Mutating a minibinder against a Bacillaceae SCP2 domain-containing protein

Target sequence: MAIEEKLKTLVTKMNEDSSGLNGLQATYSFDITDEDHLEWGVKVSPEQVELSESLLEDADCLLRMNASNFEKLLDGTLNATSAFMMGKIKAKGDLTYALKLQNVLNNYR

Starting binder, 80 residues: NLDEYDPEFDDPKVILKRLKVFYNYFKKRGKKKLARKFLKRIRFYESSDDPAKRYRKIVKLHRKYEKEVLEAAKEYLKSQ

Here is the predicted structure of the unmutated complex.
Amino acid sequence: MAIEEKLKTLVTKMNEDSSGLNGLQATYSFDITDEDHLEWGVKVSPEQVELSESLLEDADCLLRMNASNFEKLLDGTLNATSAFMMGKIKAKGDLTYALKLQNVLNNYR
Amino acid sequence: NLDEYDPEFDDPKVILKRLKVFYNYFKKRGKKKLARKFLKRIRFYESSDDPAKRYRKIVKLHRKYEKEVLEAAKEYLKSQ
């Protein structure tokens, strides 16, 4: 699946060169609503990123979106802030972490 | 489904704040008919006791005026 491969590629790049993480320390859960209800956990630390095929309990930020918007987020073609305002992304937890993630993703595209 | 109301994600206070942002933007830009549509939706949202119904009406409104809503959201965020 192209989205899964894109996500894993990004995580690999982040682990090969963690400087683009900008010292981020955060946990994210992604709930993808329309393709077999995919669930991803992403634990970001300043020097590594760990990927899980499940939601992380007590994640700093839980994000819910459809597969198309998740792919756009990974590709850098989705404006995350506008998407939140329009309801294309639902978020629970500390929303500033969603914005920080968007900035980090820009460093690895 | 993101078109469905979810009490874990869809905080009524946040939703009302966003509607008011859009209403004020359209009013400021002289888009009186569109501003009135958003004001009507704000009033309905405030008075309704059916969370799913009031959320669905917002989804329909945003979908119908997606271009205008996106423009308003971008302009609001620039001012923050």
């Amino acid at each position: 699946m192209a989205i899964e491969e894109k996500l894993k590629t990004l995580v690999t790049k982040m682990n090969e060169d963690s400087s683009g993480l900008n010292g981020l320390q955060a946990t994210y859960s992604f709930d993808i609503t329309d393709e077999d209800h995919l669930e991803w956990g992403v634990k970001v630390s300043p020097e590594q990123v760990e990927l899980s095929e499940s939601l992380l309990e007590d994640a700093d930020c839980l994000l819910r979106m459809n597969a198309s918007n998740f792919e756009k987020l990974l590709d850098g073609t989705l404006n995350a802030t506008s998407a939140f305002m329009m309801g294309k992304i639902k978020a629970k937890g500390d929303l500033t972490y969603a914005l920080k993630l968007q900035n980090v993703l820009n460093n690895y595209r | 489904n993101l078109d469905e109301y979810d009490p874990e994600f869809d905080d009524p206070k946040v939703i009302l704040k966003r509607l008011k942002v859009f209403y004020n933007y359209f009013k400021k830009r002289g888009k009186k008919k569109l501003a009135r549509k958003f004001l009507k939706r704000i009033r309905f949202y405030e008075s309704s006791d059916d969370p799913a119904k009031r959320y669905r009406k917002i989804v329909k409104l945003h979908r119908k005026y997606e271009k205008e809503v996106l423009e308003a959201a971008k302009e609001y965020l620039k001012s923050q």

The site on the SCP2 domain-containing protein had two parts. On the target's strands, Leu62, Arg64 and Lys90 to Lys92 met the binder's N-terminal loop, which supplied Phe9 and several acidic side chains. On a target helix, Thr81, Phe84, Met85 and Met86 offered a largely nonpolar surface to the binder's helices. Binding was never measured, and every structure and outcome here came from computational prediction. Each design was compared with the best one so far, called the reference.

1. According to the prediction, R18N made the binder worse at holding the target. Arg18, in binder helix 1, had hydrogen-bonded to the backbone of target Phe84 and rested against Met85. Asparagine may have been too short to do the same in this setting, but the variant could not be placed reliably. The starting binder remained the reference.

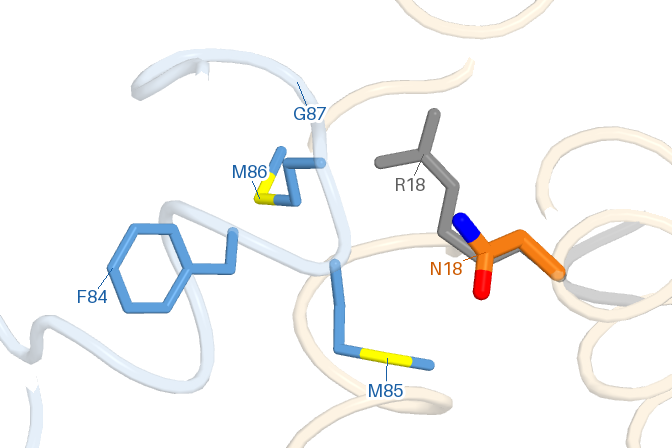
R18N overlaid on the earlier pose near target Phe84, Met85, Met86 and Gly87, with the old side chain gray, the new one orange and target residues blue. Only one of the repeated predictions is pictured each time, with dashes for its possible hydrogen bonds; the description keeps to bonds found in a majority of the models.

2. E66Y, in binder helix 4, was predicted to bring no real change from the reference. Glu66 had touched target Met86 and formed a salt bridge with Lys88. Tyrosine kept the Met86 contact and exchanged the bridge for packing and a hydrogen bond at target Ser82, perhaps an even trade. The mutation was not kept.

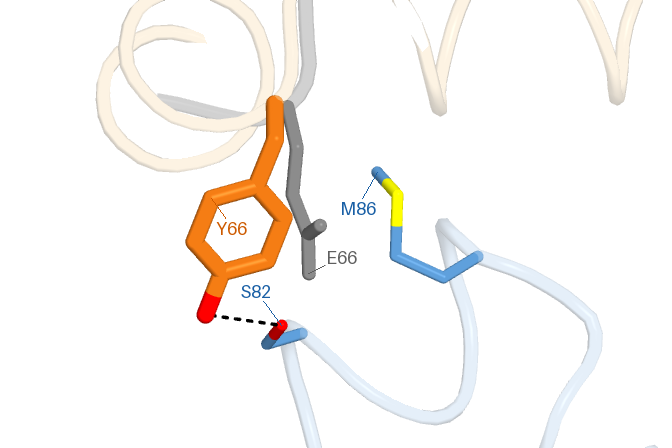
E66Y beside target Ser82 and Met86, with the old binder overlaid on the new pose.

3. In the structural model, F9D, Y55Q and V69K together decreased binding. Binder Phe9 had lain across target Leu62, Arg64, Lys90, Ala91 and Lys92. Tyr55 in binder helix 3 had hydrogen-bonded to target Lys90, and Val69 in helix 4 had grazed target Met86. No dependable complex emerged. Replacing a well-packed ring with a charge was a plausible cause, though the mutations were not separated, and all were dropped.

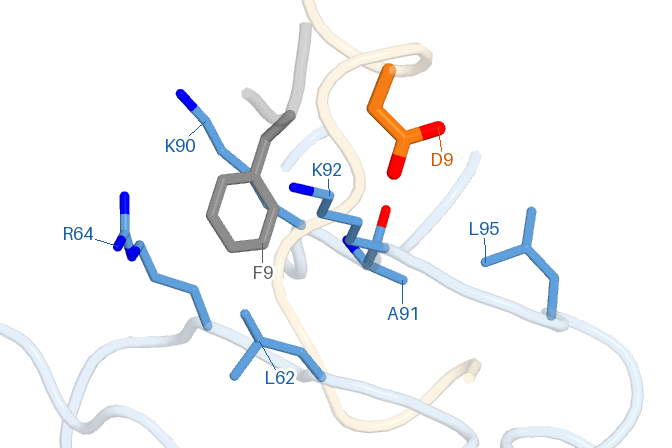
F9D overlaid on the earlier pose among target Leu62, Arg64, Lys90, Ala91, Lys92 and Leu95.

4. V59K, in binder helix 3, was predicted to make the binder far better at holding the target. Valine had made no lasting contact, whereas lysine hydrogen-bonded to the backbone of target Met85. Binder Arg63 gained a bond to the Met86 backbone, suggesting that long donors suited the carbonyls there. Binder Asp6 also met target Lys90, and Glu8 switched its salt bridge from target Lys92 to Arg64. The binder lost Arg18's bond to Phe84 and Glu66's bridge to Lys88. This design became the reference.

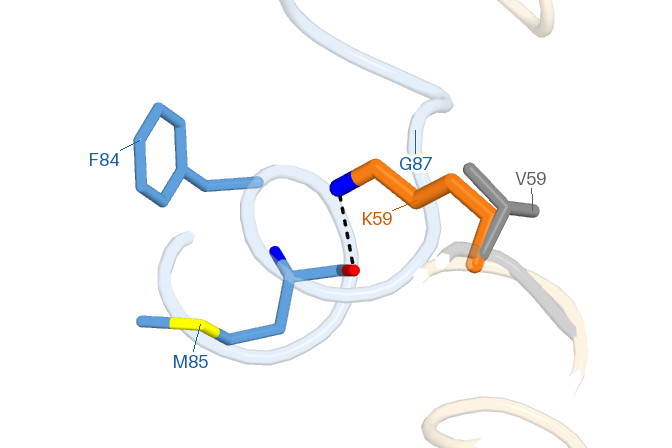
V59K near target Phe84, Met85 and Gly87, with the old binder overlaid on the new pose.

5. E8M, in the binder's N-terminal loop, was computed to be about level with the reference. Glu8's salt bridge with target Arg64 gave way to faint contact with Leu62 and Lys92. The bridge seemed dispensable, possibly because binder Asp6 also paired with Arg64. Glu8 was retained.

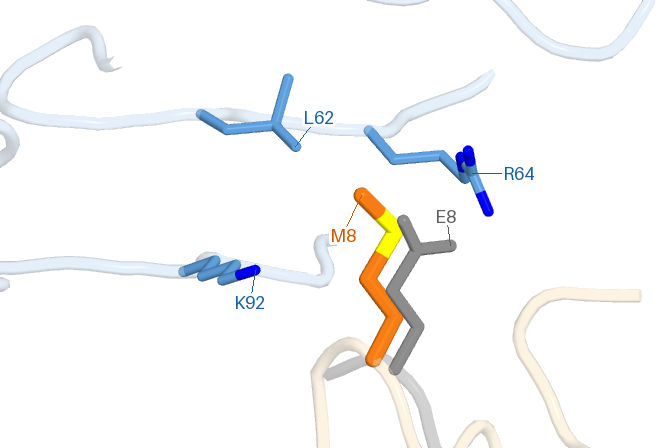
E8M with target Leu62, Arg64 and Lys92.

6. According to the model, D6H, F22K and E66D together sharply decreased binding. In the binder's loop, Asp6 had paired with target Arg64 and touched Lys90. Phe22 in helix 1 had leaned on target Met85, while Glu66 had hydrogen-bonded to target Ser82 and touched Met86. The variant's placement was uncertain, and the lost acid, the charge beside methionine or the shortened side chain could each have contributed. None was kept.

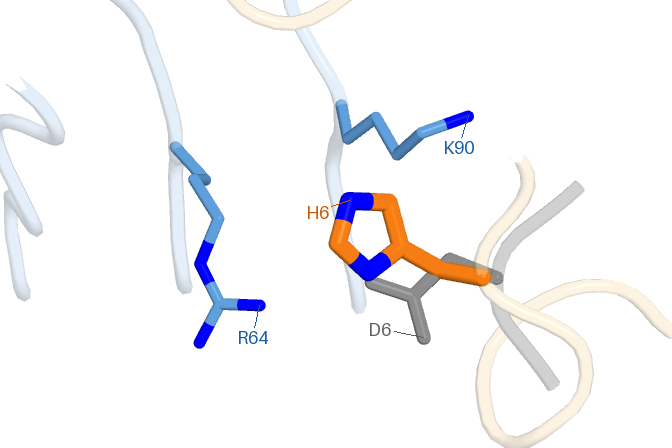
D6H overlaid on the earlier pose beside target Arg64 and Lys90.

7. F9N made the binder worse at holding the target in the prediction. The binder's loop lost its ring contacts with target Leu62, Arg64 and Lys90 to Lys92, and in a different pose Asn9 only brushed target Asn66. A small amide probably could not cover the leucine and the hydrocarbon stems of the basic residues as phenylalanine had. The reference stood.

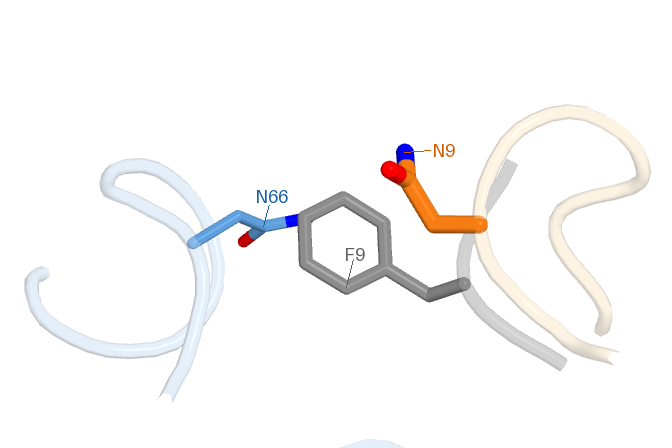
F9N near target Asn66, with the old binder overlaid on the new pose.

8. L70N, in binder helix 4, gave essentially no predicted change from the reference. Leucine had sat against target Thr81 and Ser82. Asparagine lost Thr81 but stayed against Ser82 and hydrogen-bonded to it, so polar bonding may have offset lost packing. The mutation was not adopted here.

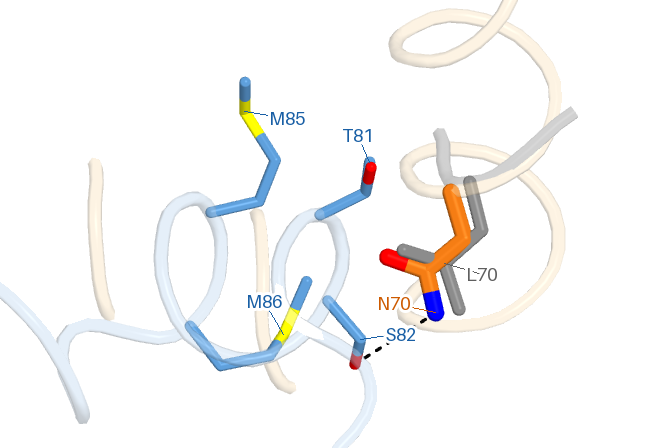
L70N with target Thr81, Ser82, Met85 and Met86.

9. R18N, P51E and K74N together increased modelled binding. Binder Asn18 kept arginine's contact with target Met85 but not Phe84. Position 51, in helix 3, had no steady contact before or after. In helix 4, Asn74 hydrogen-bonded to target Ser82, where lysine had held nothing. Binder Val14 and Val21 gained packing against target Phe84 and Met85, respectively. In the loop, Glu8 returned from target Arg64 to Lys92, and target Lys90 lost Leu2's backbone bond and Asp6's packing. No single mutation could be credited, particularly as R18N alone had hurt the starting binder. All three entered the reference.

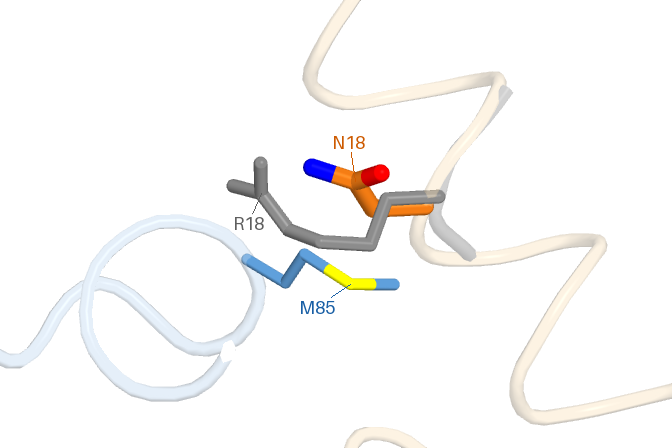
R18N beside target Met85, with the old binder overlaid on the new pose.

10. According to the prediction, F22N made the binder far worse at holding the target. The helix 1 ring had pressed against target Met85, and without it no reliable arrangement was found. Aromatic rings pair well with methionine, and this one may also have supported the binder's fold. Phe22 stayed.

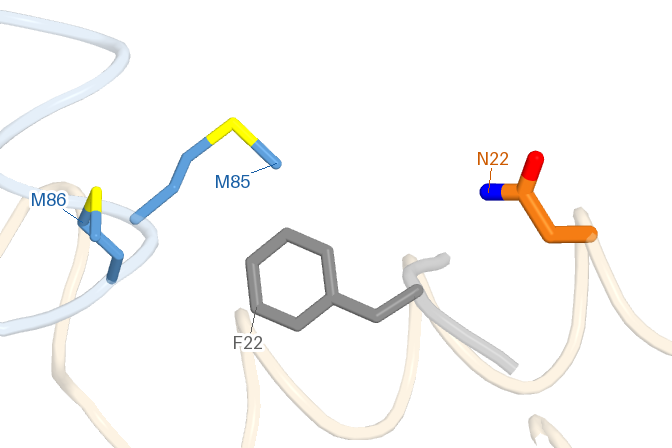
F22N overlaid on the earlier pose near target Met85 and Met86.

11. Y55E, in binder helix 3, was a large predicted regression from the reference. Tyr55 had hydrogen-bonded to target Lys90. Glutamate could in principle pair with lysine, yet the variant found no convincing position, suggesting that tyrosine's reach or bulk mattered more than a complementary charge. The mutation was dropped.

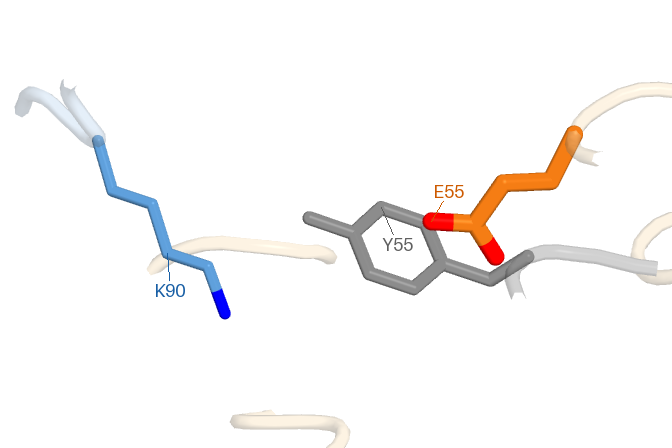
Y55E with target Lys90.

12. In the structural model, E66Y now greatly decreased binding. Binder Glu66 had lain against target Lys88 and formed a salt bridge with it. Tyrosine hydrogen-bonded to Lys88 and touched target Met86, while binder His62 lost its own Met86 contact. Since the same mutation had been neutral in design 2, its cost apparently depended on the surroundings, perhaps through competition with His62. Glu66 stayed.

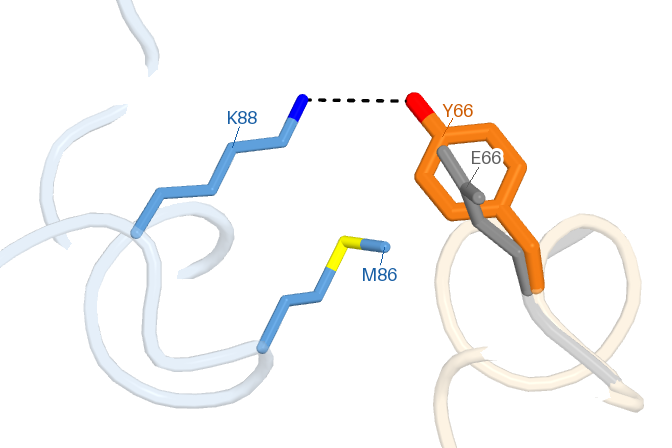
E66Y near target Met86 and Lys88, with the old binder overlaid on the new pose.

13. F44E, in binder helix 2, was predicted to make the binder better at holding the target. Neither side chain consistently touched the target, so the contacts did not explain the gain. The mutation joined the reference.

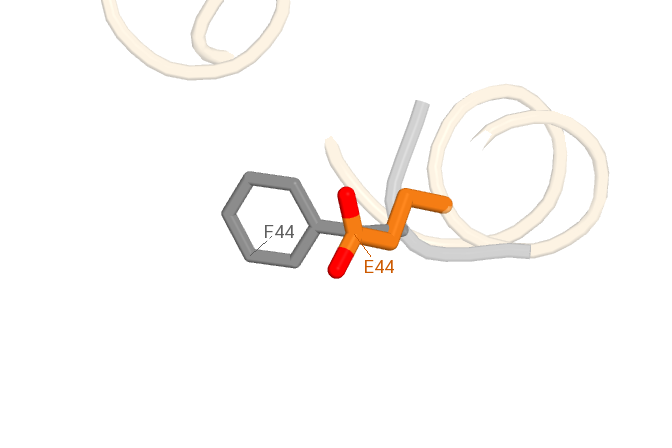
F44E, with no target residue near enough to draw.

14. Y65L was computed to be a large regression from the reference. This position, in the loop between binder helices 3 and 4, had no stable target contact with either residue. The interface offered no explanation, though tyrosine may have helped position those helices. Tyr65 was retained.

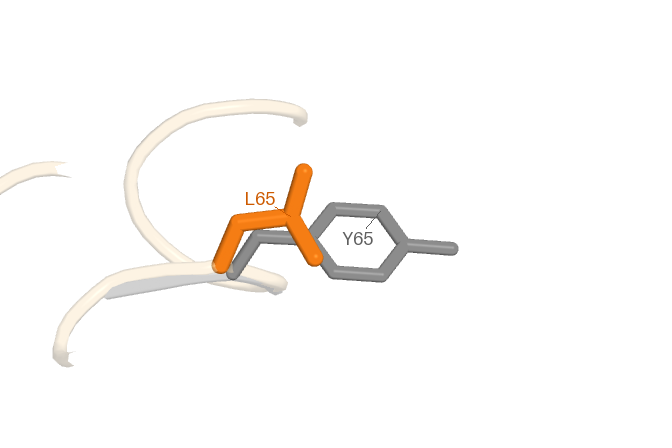
Y65L, with no target residue within drawing range.

15. According to the model, L2Y, H62F and L77Y together strongly decreased binding. In the binder's loop, Tyr2 kept leucine's contacts with target Arg64, Met65 and Lys90, adding Lys88 and a hydrogen bond to Thr33. In helix 3, Phe62 touched target Met85 and Met86 but lacked histidine's bond to the Met86 backbone. In helix 4, Tyr77 kept target Met85 and exchanged Thr81 and Ser82 for Leu99. The binder also lost Val14's packing with Phe84, Glu66's packing with Lys88 and Lys59's bond to the Gly87 backbone. The larger rings may have disturbed the fit, but none was tested alone. The reference was unchanged.

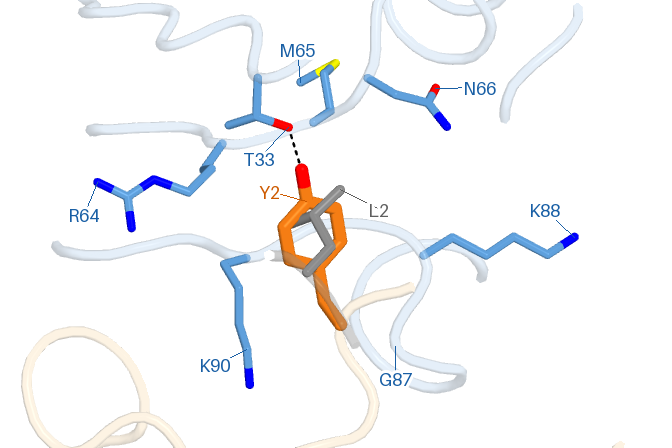
L2Y among target Thr33, Arg64, Met65, Lys88, Lys90 and their neighbours.

16. L70N this time made the binder better at holding the target in the prediction. Binder Leu70 had by now been resting on target Met86, and asparagine again hydrogen-bonded to Ser82. The pose shifted, bringing binder Ile15, Asn18 and Leu19 against target Phe84, Thr81 and Met85, respectively. The binder gave up Asp6's bridge to Arg64, Val21's contact with Met85 and Lys59's bond to Gly87. Because the Ser82 bond had also formed in the neutral design 8, the reseating of helix 1 seemed a likelier explanation than that bond alone. The mutation was kept.

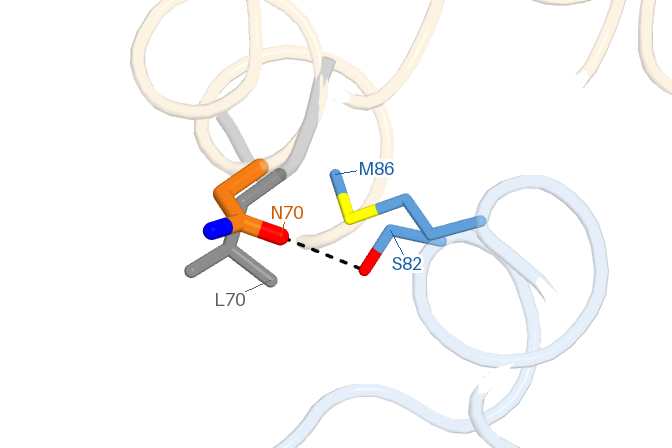
L70N near target Ser82 and Met86, with the old binder overlaid on the new pose.

Design 16 was the best overall, carrying R18N, F44E, P51E, V59K, L70N and K74N. It was predicted to be far better than the starting binder, and its interface was modelled with confidence.

Final binder: NLDEYDPEFDDPKVILKNLKVFYNYFKKRGKKKLARKFLKRIREYESSDDEAKRYRKIKKLHRKYEKEVNEAANEYLKSQ

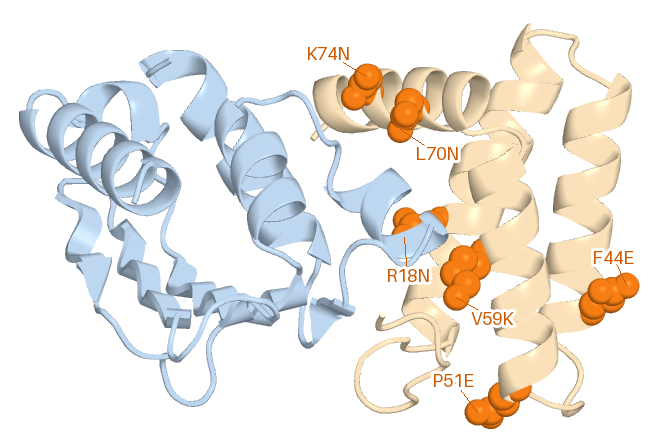
The whole final complex, with the target pale blue, the binder pale orange and side chains that differ from the start as orange spheres.

On the target's strands, the predictions favored an aromatic ring at binder position 9, spanning Leu62, Arg64 and Lys90 to Lys92. Target Lys90 was further held by the binder's Tyr55, the acid of Asp10 and the backbone of Glu4.

Around target Thr81, Phe84, Met85 and Met86, they favored nonpolar cover from binder Val14, Ile15, Leu19 and Phe22, bordered by polar residues. Lysine at 59 gave the only large single-mutation gain and ended against target Met86, alongside binder His62 and the backbone-bonding Arg63. Binder Glu66 paired with target Lys88, and the short amides of Asn70 and Asn74 bonded to target Ser82 and Asn79. Binder Tyr76 and Leu77 extended the packing to target Leu99.

The predictions disfavored small polar or charged replacements for binder Phe9, Phe22 and Tyr55, as well as the combined aromatic substitutions at 2, 62 and 77. Away from the interface, they preferred glutamate to phenylalanine at 44 and tyrosine to leucine at 65. They also favored retesting a mutation once the reference had changed, since E66Y went from neutral to strongly harmful and L70N from neutral to helpful.